Mutations in a nanobody modelled against a bacterial protein

The target is a bacterial phosphomevalonate dehydratase large subunit-like domain-containing protein.

Target sequence: MIRRSDMVILGSPHFSLAEFERLAPLVAGRRAHPRVKFLITSSRLMKEAAHEAGVLAPIVDFGARITLDTCILASPMLPAEIKTLMTNSAKYAYYAPSLLGSRVTFGSLADCVRSAIEGRVVRDDSIWQPTV

Starting nanobody sequence: QVQLQESGGGLVQAGGSLRLSCAASERIDYFQSMGWFRQAPGREREFLAQIDLFFDITYYAESVKDRTTISRDNAKNTVYLEMNNLNADDTGIYFCAASEKLGPLEEADFGYWGQGTQVTVSS

This is the structural model for those sequences.
Amino acid sequence: MIRRSDMVILGSPHFSLAEFERLAPLVAGRRAHPRVKFLITSSRLMKEAAHEAGVLAPIVDFGARITLDTCILASPMLPAEIKTLMTNSAKYAYYAPSLLGSRVTFGSLADCVRSAIEGRVVRDDSIWQPTV
Amino acid sequence: QVQLQESGGGLVQAGGSLRLSCAASERIDYFQSMGWFRQAPGREREFLAQIDLFFDITYYAESVKDRTTISRDNAKNTVYLEMNNLNADDTGIYFCAASEKLGPLEEADFGYWGQGTQVTVSS
């Protein structure tokens, strides 16, 4: 039995071309930890634009999956084994604990990528806990 | 612009097996799911099987689940349908389809379709 217990979900609610372009260099030549499911929600138009721009391949090679027109938080479609979520989306961070029963961490795009690579939550707390 | 091409159809003896292939012109890991449908003469197209390519979850129509397997080979950009113990009711056109949507899907959720391959089961 192979089980995934950790997930990264990106999109707000739809990942833009600019966001795909920012993500691609962060993940290029790298792989998500085998334990981590890395899911990106987007629109058809934005996914097609990312494909045309040549940035989709490194993201898919990383292990990410782009899904369209998703109501993932409103539907029990995730495997029950997924207990922890990390996201840079305020919508997912707000709704996921009550709808999915998951522990949710809100972080930057870079934090989400590092966490996916390492297979554990890694966050630069200076962004979220400013000294001033 | 994505093209799906079914192969492996033809004439099969009753009691025999079929193994269909669906080759995609694009990497199948760009999709969320792929599936198989069939249409018998004079009938509506019916769902047979779906595989979620990310979560490795499979769904089967109840009527065929005991003798049907859907599988994939990412390196070949191909999804397969195997069905055993064929009978005359299995005659029809078999279609491969793909979707970028999550979850168990209805036919309308599949946005990409192959042209179909004929399977004929002889008595």

All structures and outcomes described here are computational predictions, untested by experiment.

The first trial, Y30S, replaces a tyrosine in the binder's CDR1 loop that lies against target His51, Leu56 and Val60 and makes a backbone hydrogen bond with target Lys47. The mutation is predicted to weaken binding. Ser30 holds no lasting contact, and binder Arg27 loses its salt bridge to target Asp61. Serine is probably too small to cover this largely nonpolar patch.

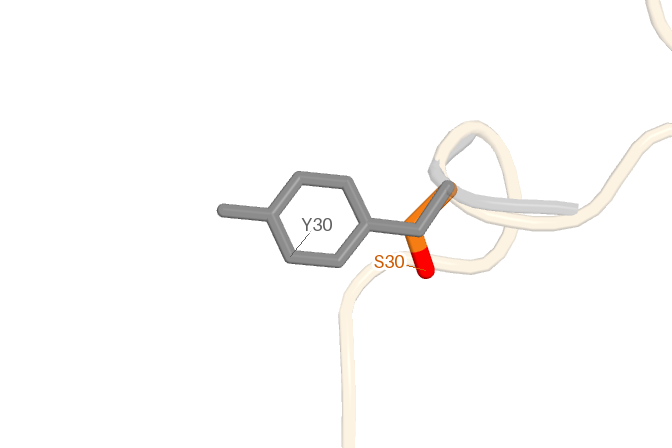
Y30S, with the old binder overlaid on the new pose, the old side chain gray and the new one orange; target residues, blue in close-ups, are too distant to appear here. In every panel, a dashed line is a polar contact in that particular model; the discussion ignores those that don't recur across predictions.

Returning to the starting design, D29L changes an aspartate that touches target Val60 and has a backbone hydrogen bond with target Arg65. The design ranks worse. Leu29 rests against that arginine but keeps neither original contact, suggesting that a small acidic residue better suits this positively charged neighbourhood.

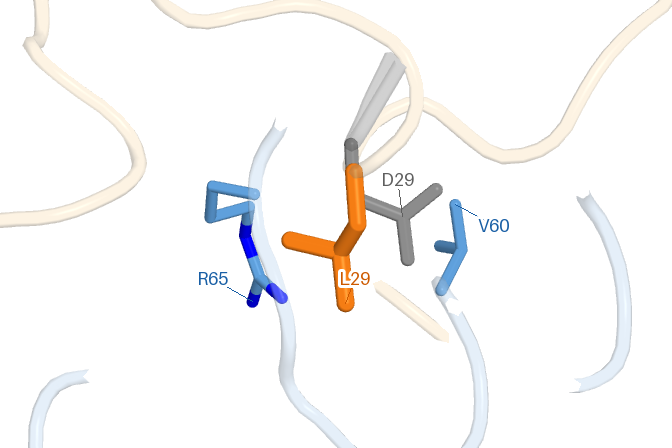
D29L, with target Val60 and Arg65.

In CDR2, F54W enlarges a ring that sits among target Lys37, Phe38, Leu39 and Arg65, with a backbone hydrogen bond to the lysine. The modelled interaction gets weaker. Trp54 keeps the same neighbours but loses the hydrogen bond, perhaps because its bulk shifts the loop.

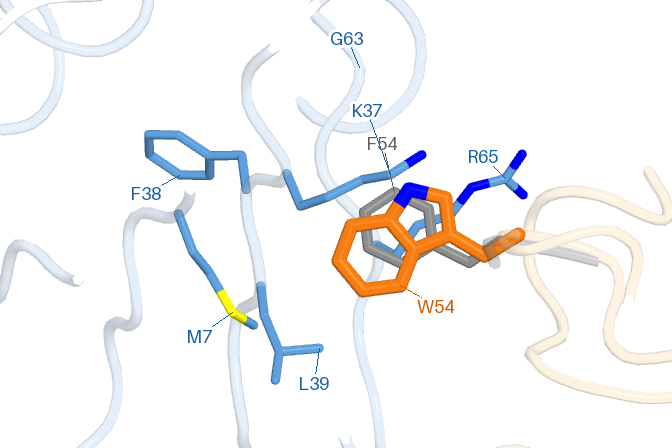
F54W, with target Met7, Lys37, Phe38, Leu39, Gly63 and Arg65.

The fourth trial combines R27S, L53A and K101L. Binder Arg27 touches target Val60 and pairs with Asp61, while binder Leu53 grazes target Arg65 and binder Lys101 grazes target Thr67 and Leu68. Predicted binding is far weaker, and the nanobody can no longer be placed reliably. Removing the salt bridge may contribute, but the three effects cannot be separated.

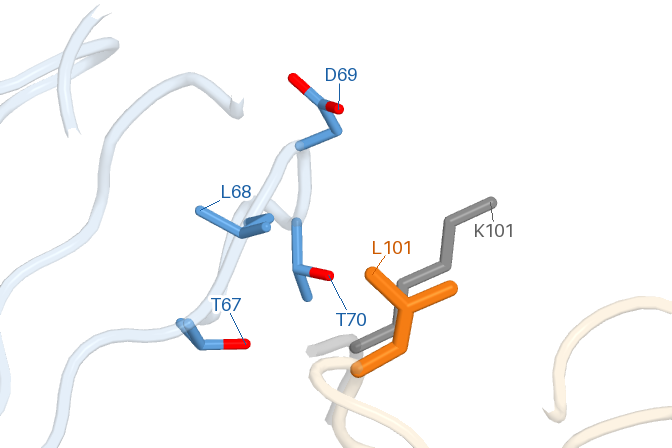
K101L, with target Thr67, Leu68, Asp69 and Thr70.

Y30I puts a branched aliphatic side chain in place of the tyrosine beside target Lys47, His51, Leu56 and Val60. It ranks worse than the starting design. Ile30 finds no stable contact, and binder Arg27 loses its salt bridge. Hydrophobicity alone seems insufficient without the tyrosine's reach and shape.

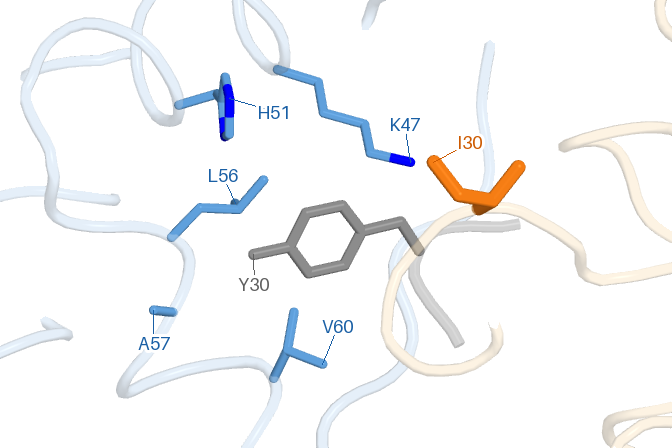
Y30I, with target Lys47, His51, Leu56, Ala57 and Val60.

L53E, F54E and F55T together make three CDR2 residues polar. Binder Leu53 skims target Arg65, binder Phe54 occupies the site around target Phe38 and Leu39, and binder Phe55 meets target Lys37, Leu78 and Pro79. The modelled interaction gets much weaker, with no dependable pose. A likely reason is that this surface needs nonpolar cover despite its basic residues, although no single mutation can be blamed.

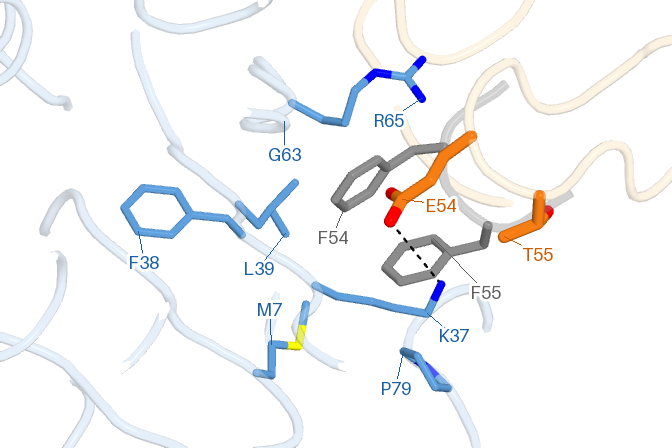
F54E and F55T, with target Met7, Lys37, Phe38, Leu39, Gly63, Arg65 and Pro79.

In CDR3, Y112R replaces a tyrosine hydrogen-bonded to target Arg44. Predicted binding is about the same, and the starting design is retained. Arg112 makes no persistent contact, so the hydrogen bond appears dispensable.

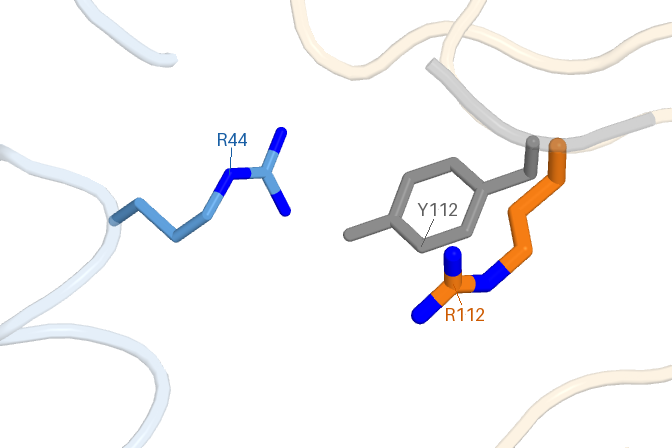
Y112R, with target Arg44.

F31N alters a CDR1 residue whose contact is a backbone hydrogen bond with target Arg65. The ranking hardly moves, and the mutation is not kept. Asn31 loses that bond and nearby binder residues leave target Val60, but binder Asp29 gains a salt bridge to target Arg65. The gains and losses may cancel.

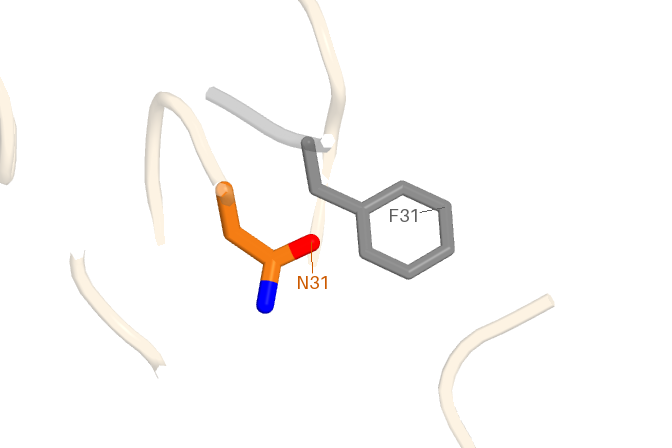
F31N, with no target residue near enough to draw.

G103L adds a side chain to a CDR3 glycine that only brushes target Met77. The design ranks level with the starting one and is set aside. Leu103 stays marginal, near target Ser75 and Met77, while new CDR2 contacts with that methionine may be offset by lost CDR1 hydrogen bonds to target Arg65.

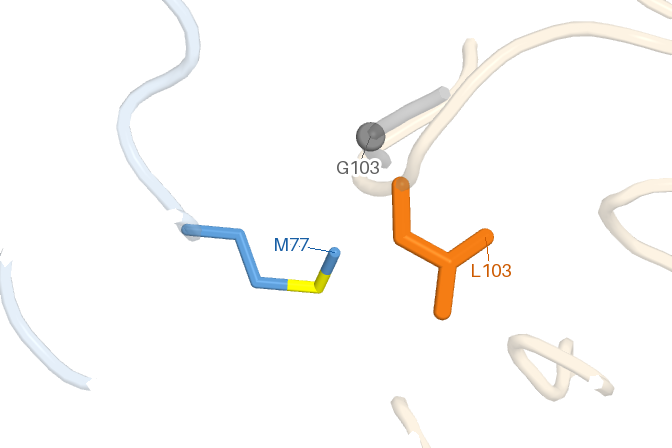
G103L, with target Met77.

The tenth trial joins Y30L, E100D and K101T. Binder Tyr30 covers the patch around target Leu56, and binder Lys101 is only in light contact. Binder Glu100 forms salt bridges with target Arg44 and Lys47 and backbone hydrogen bonds with target Thr67 and Leu68. The combination is predicted to weaken binding greatly. No reliable pose remains to explain why, though disturbing two loops at once may be too much.

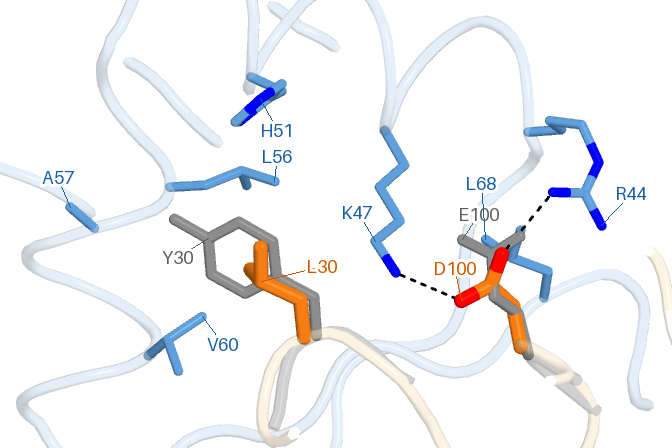
E100D and Y30L, with target Arg44, Lys47, His51, Leu56, Ala57, Val60 and Leu68.

E100D alone shortens the acid that bridges target Arg44 and Lys47. The modelled interaction is essentially unchanged, so the starting design stands. Asp100 loses the arginine but keeps the lysine and the backbone bonds. Either acid apparently serves, and this mutation alone does not account for the previous result.

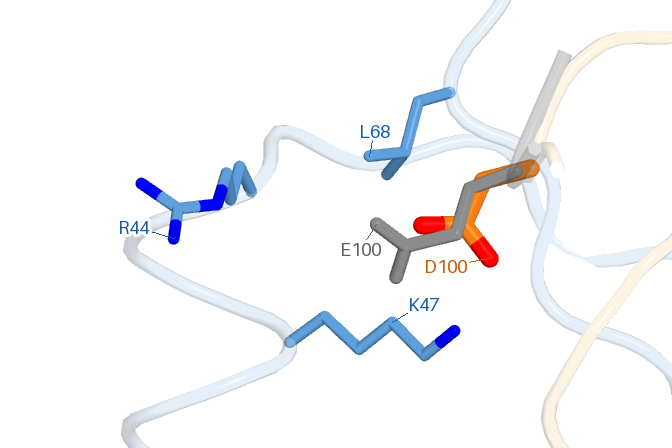
E100D, with target Arg44, Lys47 and Leu68.

I57R replaces a CDR2 isoleucine that scarcely reaches target Pro79. It is predicted to strengthen binding, and this variant becomes the best design so far. Arg57 lies against the proline without forming a salt bridge, so its length may matter more than its charge.

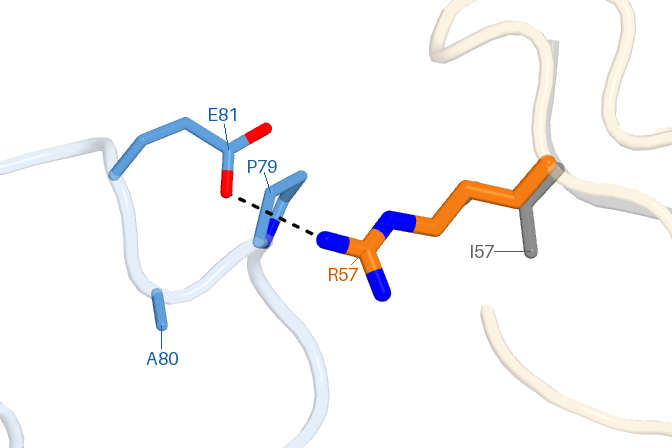
I57R, with target Pro79, Ala80 and Glu81.

With I57R carried forward, Y30L replaces the tyrosine, which here contacts target Lys47, His51 and Val60. The design ranks worse. Of those partners Leu30 keeps only the valine. Like serine and isoleucine, leucine probably cannot span the patch as the aromatic ring does.

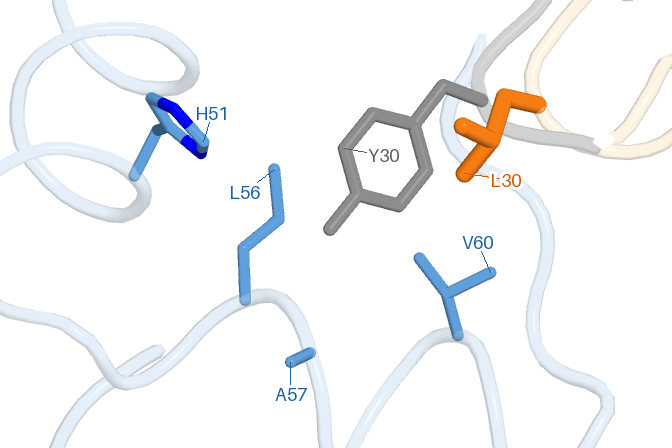
Y30L, with target His51, Leu56, Ala57 and Val60.

F110Y adds a hydroxyl to a CDR3 residue with no regular target contact. Predicted binding stays much the same, and the mutation is dropped. Tyr110 also remains off the interface, which plausibly explains the result.

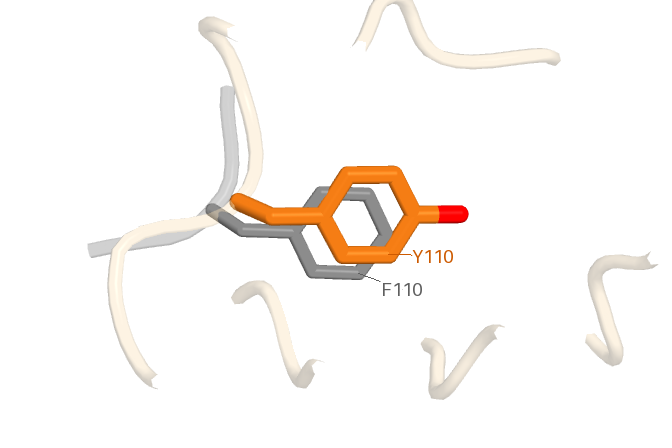
F110Y, with no target residue near enough to draw.

F31W, R57W and K101T come together next. The original residues respectively make a backbone hydrogen bond with target Arg65, rest on target Pro79, and brush target Thr67 and Leu68. This variant ranks far worse than the best design so far. Trp31 keeps its bond, Thr101 stays peripheral, and Trp57 trades the proline for target Met77 and Glu81. Losing the binder's arginine may matter, but the contacts do not explain so large a drop.

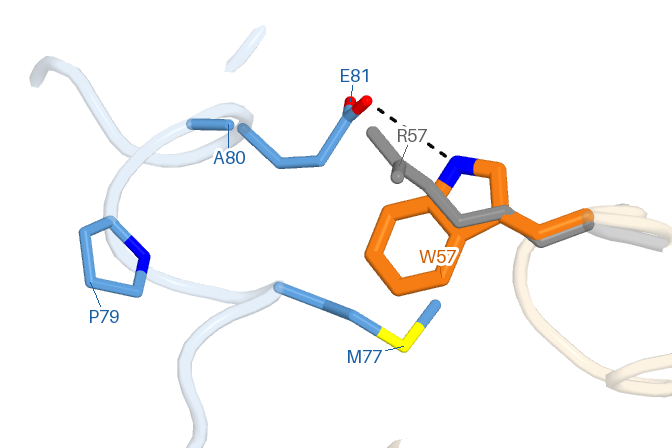
R57W, with target Met77, Pro79, Ala80 and Glu81.

F55L removes the CDR2 ring that touches target Lys37, Leu78 and Pro79. The modelled interaction holds about steady, and phenylalanine is retained. Leu55 reaches only the proline, but binder Gln32 gains contacts with target Ile66 and Thr67, which may compensate.

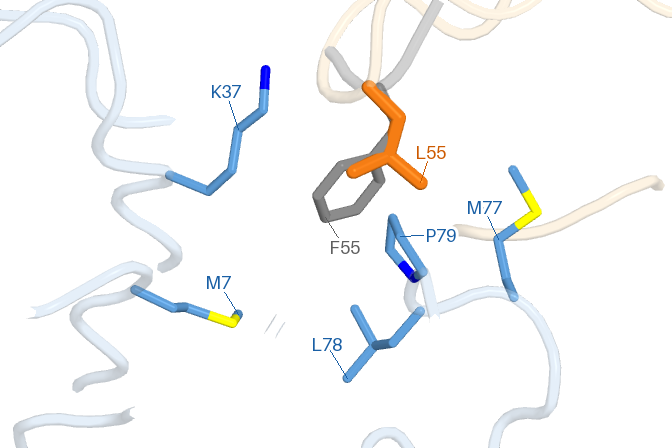
F55L, with target Met7, Lys37, Met77, Leu78 and Pro79.

The next trial combines I28L, Q32L and K101S. Binder Ile28 has no lasting contact, binder Gln32 skims target Leu39, Arg65 and Thr67, and binder Lys101 skims target Thr67 and Leu68. The modelled interaction gets stronger, and all three mutations are carried forward. Leu28 still makes no contact, Leu32 settles against target Arg65 and Thr67, and Ser101 hydrogen-bonds to target Asp69. Closer fit at the latter two positions is a plausible cause, but neither is tested alone.

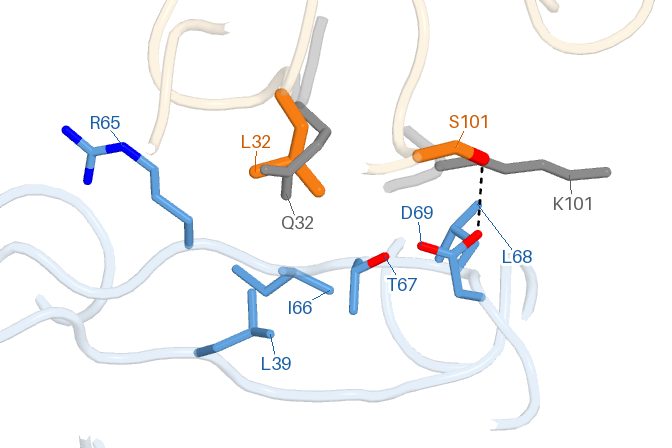
Q32L and K101S, with target Leu39, Arg65, Ile66, Thr67, Leu68 and Asp69.

F31L changes a CDR1 phenylalanine that now has no stable contact with the target. The design ranks better, and the mutation is kept. Leu31 makes no steady contact either. Binder Leu102 takes over from binder Glu100 in hydrogen-bonding to target Thr67, and contacts with target His51 and Leu39 are lost. These shifts do not explain the gain, which may come from the loop's shape.

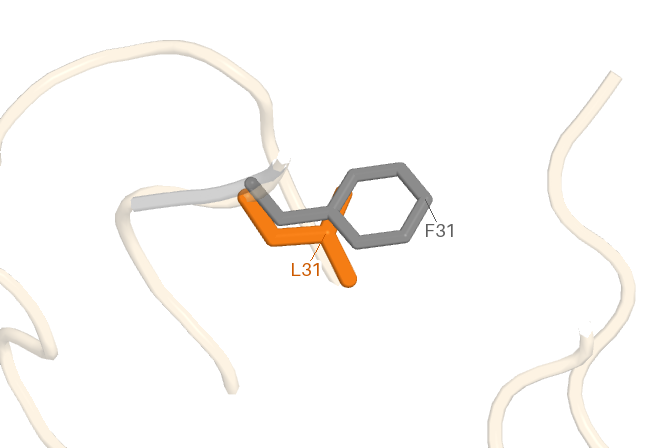
F31L, with no target residue near enough to draw.

The best design overall carries I28L, F31L, Q32L, I57R and K101S. It ranks far better than the starting design, and its interface is predicted with confidence.

Final sequence: QVQLQESGGGLVQAGGSLRLSCAASERLDYLLSMGWFRQAPGREREFLAQIDLFFDRTYYAESVKDRTTISRDNAKNTVYLEMNNLNADDTGIYFCAASESLGPLEEADFGYWGQGTQVTVSS

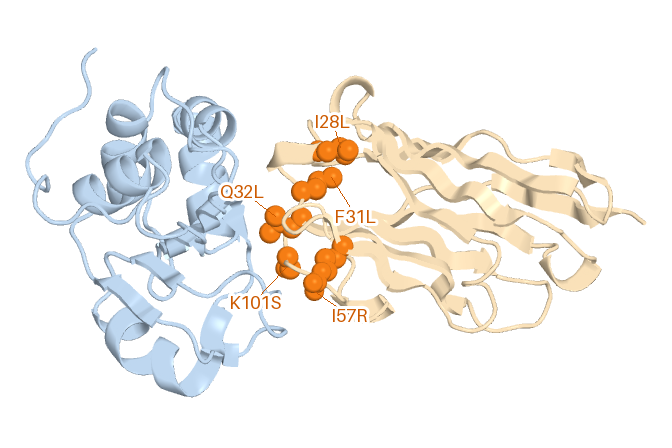
The final complex, with the target pale blue, the binder pale orange and side chains that differ from the start as orange spheres.

For this target, the predictions favor a binder with Tyr30 over target Leu56 and Val60, and Phe54 against the strands bearing target Met7, Lys37, Phe38, Leu39 and Arg65. A hydrophobic residue at binder position 55 extends that cover to target Pro79, which binder Arg57 also reaches. Complementary charges surround these contacts: binder Arg27 pairs with target Asp61, binder Asp29 with target Arg65, and an acid at binder position 100 with target Lys47. Within the binder, Leu31 is favored in the final background, and Leu28, Leu32 and Ser101 as a group, while positions 103, 110 and 112 tolerate the changes tried. The predictions argue against smaller, nonaromatic residues at binder position 30, leucine at 29, tryptophan at 54, and making positions 53 to 55 polar together.